# Designing a helical minibinder against shikimate kinase

The target is a shikimate kinase from Candidatus Daviesbacteria, and the starting design is a 67-residue helical minibinder. All structures and binding effects described here come from computation, not experiment.

Target sequence: MNTKNELIFLVGPGSAGKSTTGRILANKLGYEFVDIDFVFCERIGFISDFITEQGYKAYSEVNSMLFEQLLEEYPTKTVFPLSSGFLVHKDSPELIRKHKILLKGKGVSILLLPSPLLKESMDIIIPRQMAREYLDLVKKREKAKLRSRHPKYKRYGDIKIFSTEPPEQIADLMLGELNKLGIPKKRVK

Starting design: MSEPEQRELRVEAYREMFEILAEGGTLEELEAVFEKYLPQLNPKHAKRLRYFYPLVAAAIKKRERSR

Here is the predicted structure of the unmutated complex.
Amino acid sequence: MNTKNELIFLVGPGSAGKSTTGRILANKLGYEFVDIDFVFCERIGFISDFITEQGYKAYSEVNSMLFEQLLEEYPTKTVFPLSSGFLVHKDSPELIRKHKILLKGKGVSILLLPSPLLKESMDIIIPRQMAREYLDLVKKREKAKLRSRHPKYKRYGDIKIFSTEPPEQIADLMLGELNKLGIPKKRVK
Amino acid sequence: MSEPEQRELRVEAYREMFEILAEGGTLEELEAVFEKYLPQLNPKHAKRLRYFYPLVAAAIKKRERSR
């Protein structure tokens, strides 16, 4: 990890609360909040449409290019919730390796999951996904995806947060761990 | 041009630009695709193409610098 630029990356599955908690954390730090999925949708197009039109491999590559551009636009003091597949998709192992190196070199990653136990995480995340995403989500498919990805997520994060508390309390936990790393840094003038 | 036709045109522009990157194409080839499609797009789709073009351009530049 690198604390120099005070860049914070939130890692975890969809509906783990990365955006909600990340926004609160950014507020508490006085940092920028940049949701990469939101920026993709604003600048390029809806992610589901892009995947249908161009394929997942193209999506993963464009998502990576956008992330690198955003690191140039927001070089310091920013909270970035990452796309759910960012470190765990199967389509491009070389891209996953590049992303691991990039996160390690640029900032501090925080894993957010409800629990280290798959069953407990699934009992929280699947209902949230079904409630938020009314369109083409199939419960069985989302369960299988989370079952596949959960062990992979657990290996990530300079900081690991396993919690079902409200977002404000999770953000306070994250802030406590960042304080141990000297974030936010005191400006010397 | 109808909204579905406009969207299809932008999608094709994205495909052509990404293919240039994947096949080792040049910034000049990328610019030619951009100039071909941009005038045909309404403001909504043109705005998105203006964001997409620099992403691909930066990727081509980065590849060229790795020589």

The binder rests its first and third helices on a mostly helical patch of the target. From helix 1, Y14 lies against target I44 and F50, F18 against target A58, E61 and V62, and L21 against target M65. From helix 3, F52 covers target I44 and V62. Salt bridges link binder R7 to target E53 and binder K62 to target E68.

Each mutant is compared with the reference, the best design so far. All changes are in the binder.

## R to Y at position 15, Y to D at position 51, L to Y at position 55

R15, in helix 1, hydrogen-bonds to the backbone of target E53. In helix 3, Y51 lies against target R43 and L55 against target Q69.

The mutant is predicted to be strongly deleterious and has no reliable bound structure. Losing the ring at 51 or adding bulk at 55 could disturb packing, but the effects cannot be separated.

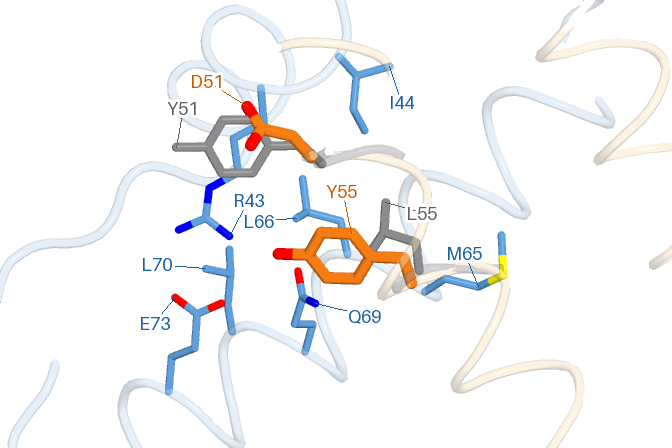
L to Y at position 55 and Y to D at position 51, overlaid on the reference pose near target R43 and Q69, with old side chains gray, new ones orange and target residues blue. Only one of the repeated predictions is pictured each time, with dashes for its possible hydrogen bonds; a bond that most other predictions lack is treated as absent in the text.

## L to K at position 55, K to H at position 62

L55 touches target Q69, while K62 pairs with target E68.

Together the changes are predicted to weaken binding sharply, and placement becomes uncertain. Lysine may put charge where a nonpolar group fits, and the shorter, mostly neutral histidine is unlikely to preserve the salt bridge.

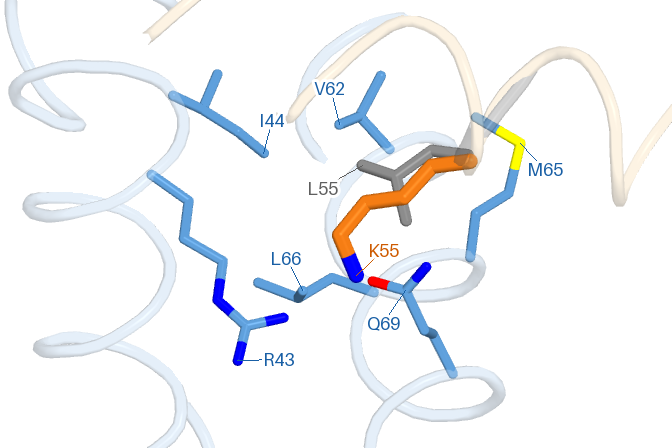
L to K at position 55, overlaid on the reference pose near target M65, L66 and Q69.

## V to A at position 11, R to E at position 48, L to M at position 55

V11, in helix 1, touches target E53 and makes a backbone hydrogen bond to target Q54. R48, in helix 3, bonds to the backbone of target C41 and lies against target I44. L55 meets target Q69.

This combination is predicted to diminish binding greatly, with no dependable pose. Charge reversal at 48 is a plausible cause, though it is not isolated.

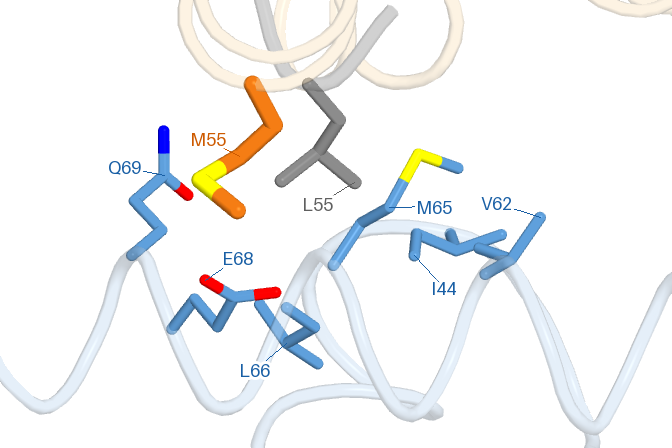
L to M at position 55, overlaid on the reference pose near target M65, L66 and Q69.

## R to G at position 15

The change removes the arginine that hydrogen-bonds to the backbone of target E53.

It is predicted to be beneficial, and this mutant becomes the reference. G15 only grazes target Q54. The contacts do not explain the gain, but removing a long side chain may let helix 1 settle more comfortably.

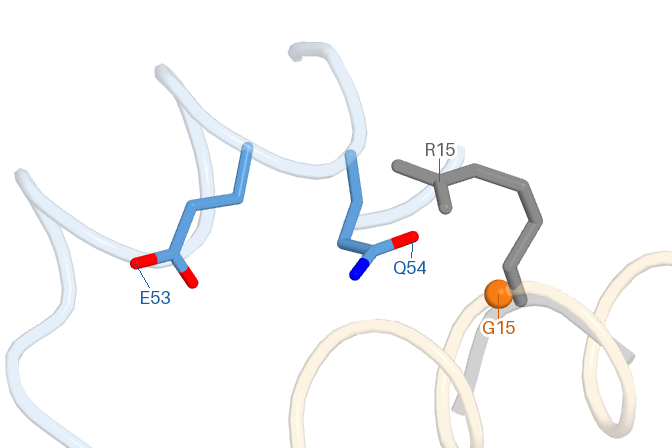
R to G at position 15, beside target E53 and Q54.

## E to G at position 19

E19, in helix 1, has no persistent contact with the target.

Glycine here is predicted to be highly deleterious, leaving the binding mode unresolved. No direct contact accounts for this. Glycine favors helices poorly, so a second one, a turn from G15, may destabilize helix 1.

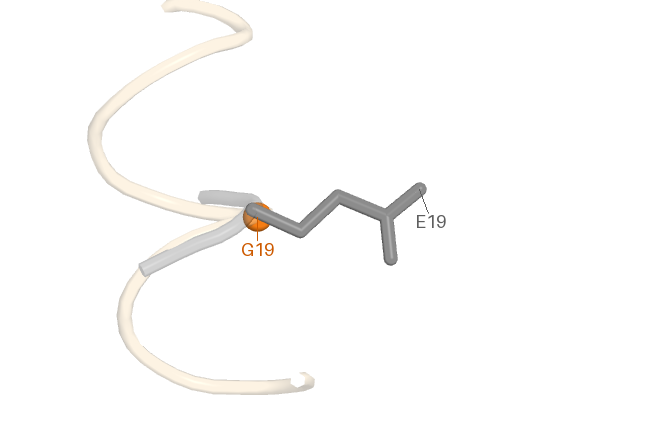
E to G at position 19, with no target residue near enough to draw.

## R to D at position 48

In the current reference, R48 bonds to the backbone of target C41 and lies along target R43 and I44.

Aspartate alone is predicted to weaken binding severely, and no credible complex emerges. It is probably too short, cannot donate a hydrogen bond to a backbone carbonyl, and brings negative charge toward target E42.

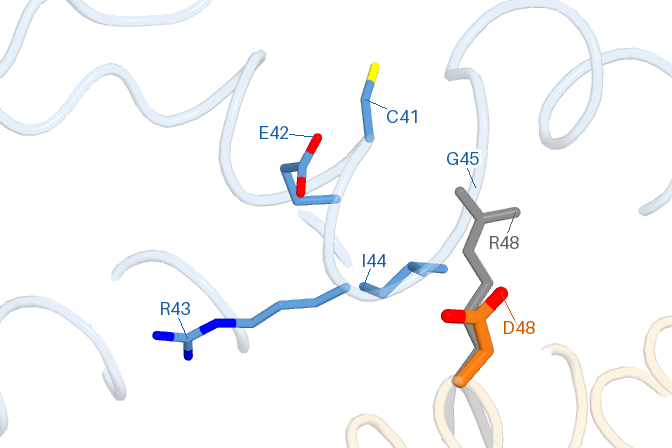
R to D at position 48, overlaid on the reference pose beside target C41 through G45.

## R to V at position 10, F to Q at position 18

R10, in helix 1, hydrogen-bonds to the backbone of target I44. F18 covers target A58, E61 and V62.

The pair is predicted to diminish binding markedly, and the binder lacks a reliable position. Valine cannot make the side-chain hydrogen bond, and glutamine replaces a broad nonpolar ring with a polar group. Either could contribute.

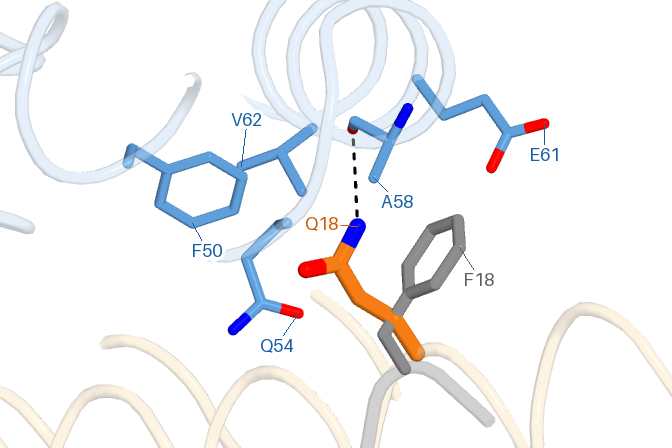
F to Q at position 18, facing target A58, E61 and V62.

## R to L at position 10, G to L at position 15

R10 bonds to the backbone of target I44, and G15 just brushes target Q54.

The two leucines are predicted to be very deleterious and yield no trustworthy pose. One gives up a hydrogen-bond donor, while the other may crowd polar target E53 and Q54.

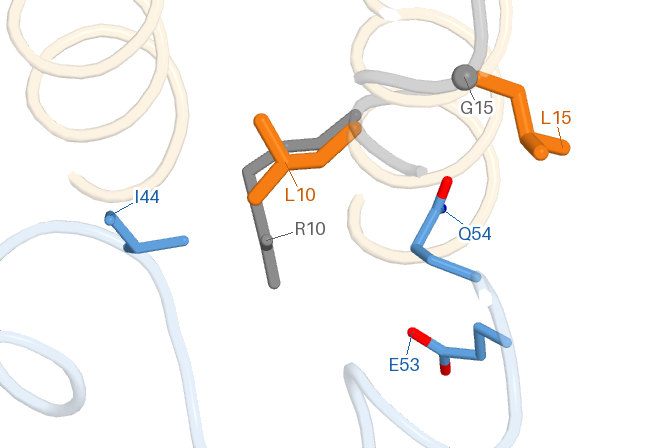
G to L at position 15 and R to L at position 10, near target I44, E53 and Q54.

## Y to Q at position 51, A to W at position 59

Both sites are in helix 3, where Y51 rests on target R43 and A59 on target M65.

This mutant is predicted to weaken binding substantially, with no well-defined complex. Tryptophan may be too large for the alanine's space, and glutamine sacrifices aromatic packing.

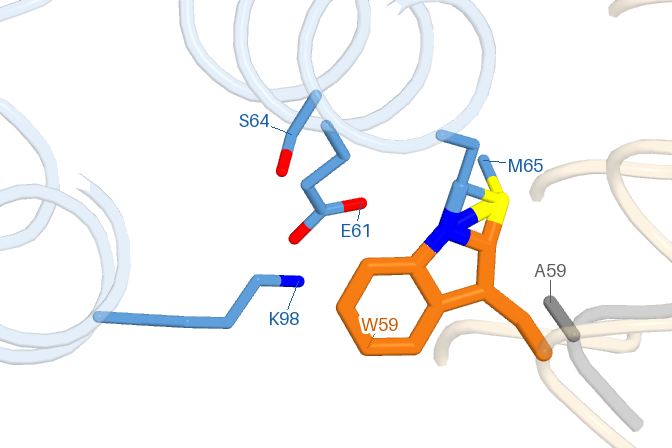
A to W at position 59, near target E61, S64, M65 and K98.

## R to E at position 7, R to K at position 48

R7, in helix 1, now forms salt bridges with target D49 and E53. R48 contacts target C41, R43 and I44.

The changes are predicted to be strongly deleterious, and the pose is uncertain. Lysine keeps the charge at 48, so repulsion between E7 and the target's acids is the likelier explanation.

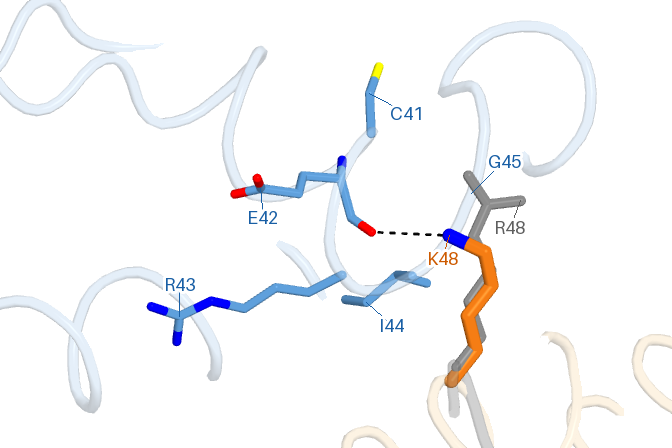
R to K at position 48, beside target C41 through G45.

## R to K at position 7, V to A at position 11

R7 pairs with target D49 and E53. V11 touches target E53 and bonds through its backbone to target Q54.

This pair is predicted to boost binding, and both changes enter the reference. K7 lies against target D49 and forms a salt bridge with it, while A11 retains valine's contacts. Elsewhere, R10 loses its bond to target I44, and L55 loses contact with target L66. Alanine's small size and helix preference may help, but neither change can be credited alone.

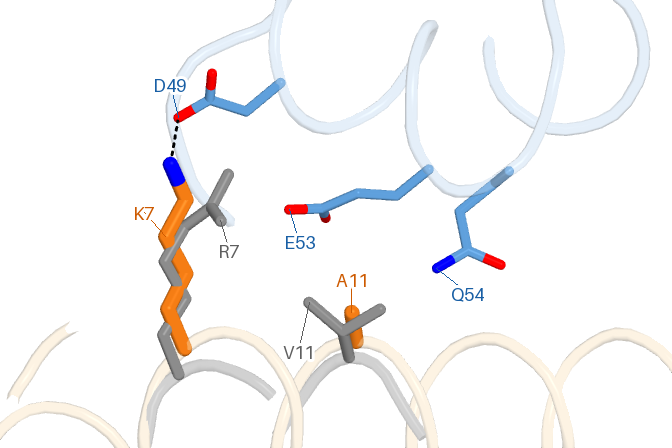
V to A at position 11 and R to K at position 7, beside target D49, E53 and Q54.

## L to H at position 21, E to N at position 23, Y to F at position 51

L21 rests on target M65, and E23, also in helix 1, makes no lasting contact. Y51 now hydrogen-bonds to target R43 and lies against target R43, I44 and L66.

The mutant is predicted to strengthen binding and becomes the reference. H21 stays on target M65 and adds a hydrogen bond to target E61. N23 remains unengaged, F51 touches only target R43, and L55 regains target L66. The new bond and the repacking may both help.

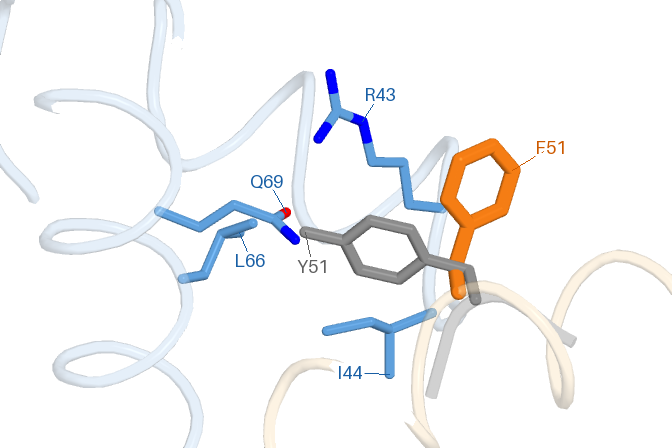
Y to F at position 51, near target R43, I44, L66 and Q69.

## R to K at position 48, A to E at position 59

R48 bonds to the backbone of target C41 and lies along target R43 and I44. A59 touches target M65.

The combination is predicted to be neutral, so the reference stands. K48 bonds to the backbone of target E42 instead and stays against target R43, suggesting that another long, positive side chain can serve. E59 keeps target M65 but approaches the like charge of target E68.

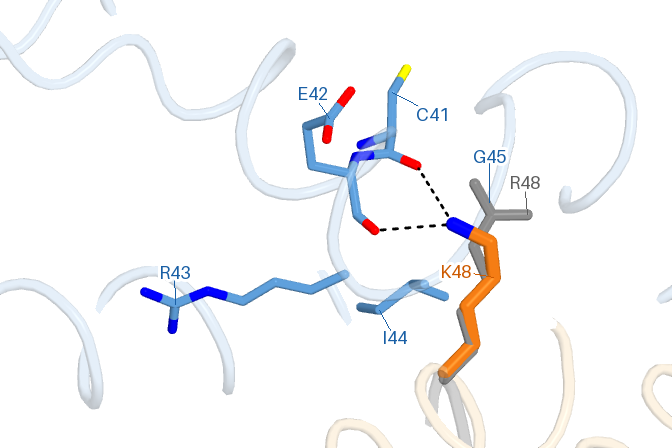
R to K at position 48, next to target C41, E42, R43 and I44.

## G to A at position 15, L to H at position 55, A to Y at position 59

G15 skims target Q54. L55 now nestles among target I44, M65, L66 and Q69, and A59 touches target M65.

These changes are predicted to diminish binding drastically, and no convincing pose remains. Polar histidine may suit the largely hydrophobic site poorly, and added bulk at 15 or 59 could interfere.

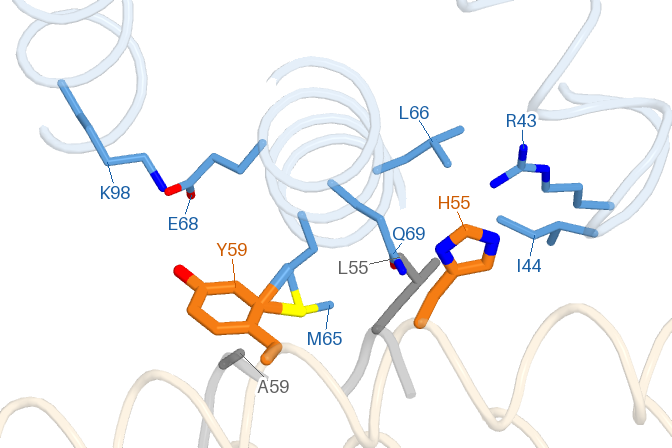
L to H at position 55 and A to Y at position 59, near target I44, M65, L66 and Q69.

## A to D at position 11, F to R at position 18

A11 meets target E53 and Q54, while F18 covers target A58, E61 and V62.

The pair is predicted to weaken binding greatly. D11 keeps alanine's contacts but places negative charge beside target E53. R18 still touches target A58 and V62 and hydrogen-bonds to target Q54. However, H21 loses its bond to target E61, and F52 loses contact with target F50. Repulsion and poorer packing probably outweigh the new bond.

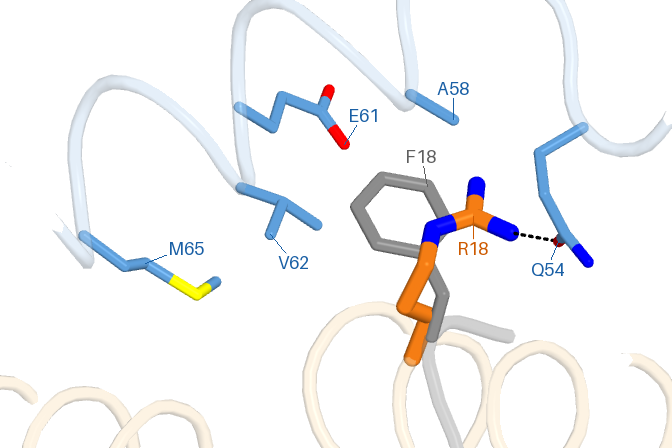
F to R at position 18, near target Q54, A58, E61 and V62.

## L to V at position 9, R to K at position 48

L9, in helix 1, has no stable target contact. R48 engages target C41, R43 and I44.

This mutant is predicted to leave binding about the same and is not kept. V9 makes no lasting contact either, and K48 again bonds to the backbone of target E42 and touches target R43. Position 48 appears to tolerate lysine.

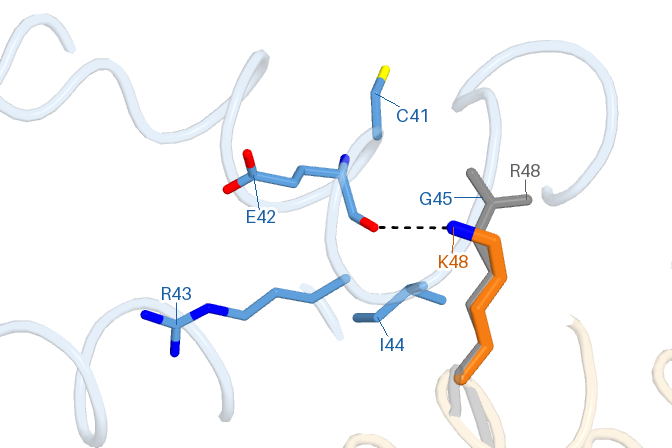
R to K at position 48, alongside target C41 through G45.

## K to W at position 7, R to Y at position 10, F to Y at position 51

K7 pairs with target D49, R10 only grazes target I44 and G45, and F51 rests on target R43.

The mutant is predicted to be severely deleterious, with no reliable placement. Earlier references carried Y51, so suspicion falls on helix 1, where bulky rings replace positive charges and remove the salt bridge.

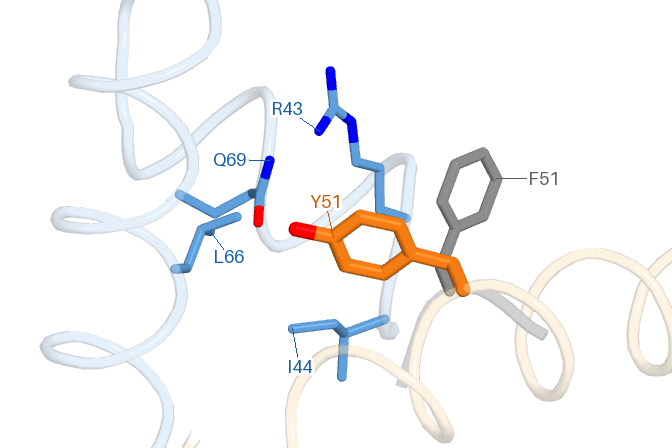
F to Y at position 51, near target R43, I44, L66 and Q69.

## E to R at position 31, Q to R at position 40, A to E at position 59

E31 and Q40, in helix 2, have no sustained target contacts. A59 touches target M65.

The changes are predicted to be neutral and are not adopted. Neither arginine engages the target. E59 stays on target M65 and forms a salt bridge with target K98, which may offset its closeness to target E68.

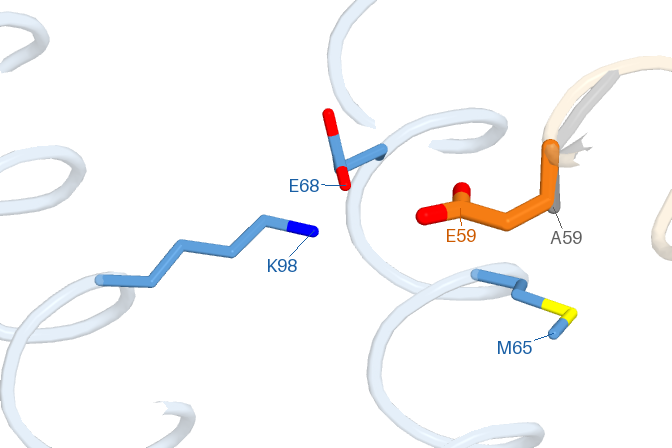
A to E at position 59, among target M65, E68 and K98.

## The final design

The best design carries K7, A11, G15, H21, N23 and F51. It has a confidently modelled interface and is predicted to bind far more strongly than the starting design.

Final sequence: MSEPEQKELRAEAYGEMFEIHANGGTLEELEAVFEKYLPQLNPKHAKRLRFFYPLVAAAIKKRERSR

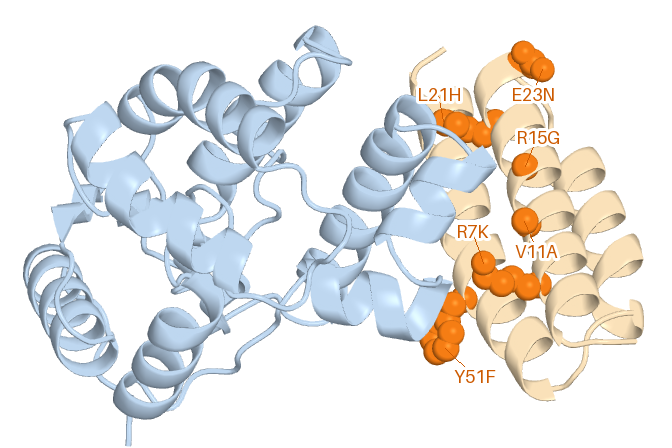
The final complex, with the target pale blue, the binder pale orange and side chains that differ from the start as orange spheres.

## What this target wants from a binder

The predictions favor a hydrophobic center, with binder Y14, F18, F52 and L55 covering target I44, F50, V62, M65 and L66, and an aromatic ring at 51 against target R43. Around it, they favor positive residues at 7 and 62 facing target D49 and E68, and arginine or lysine at 48 reaching the target backbone at C41 or E42. The preferred design also has small residues at 11 and 15, and a histidine at 21 bonding to target E61.

The clearest things to avoid, each tested alone, are aspartate at 48 and glycine at 19 alongside G15. With less certainty, because they came with other changes, the predictions disfavor acids at 7 and 11, polar replacements at 18 and 55, loss of arginine at 10, and large rings at 59.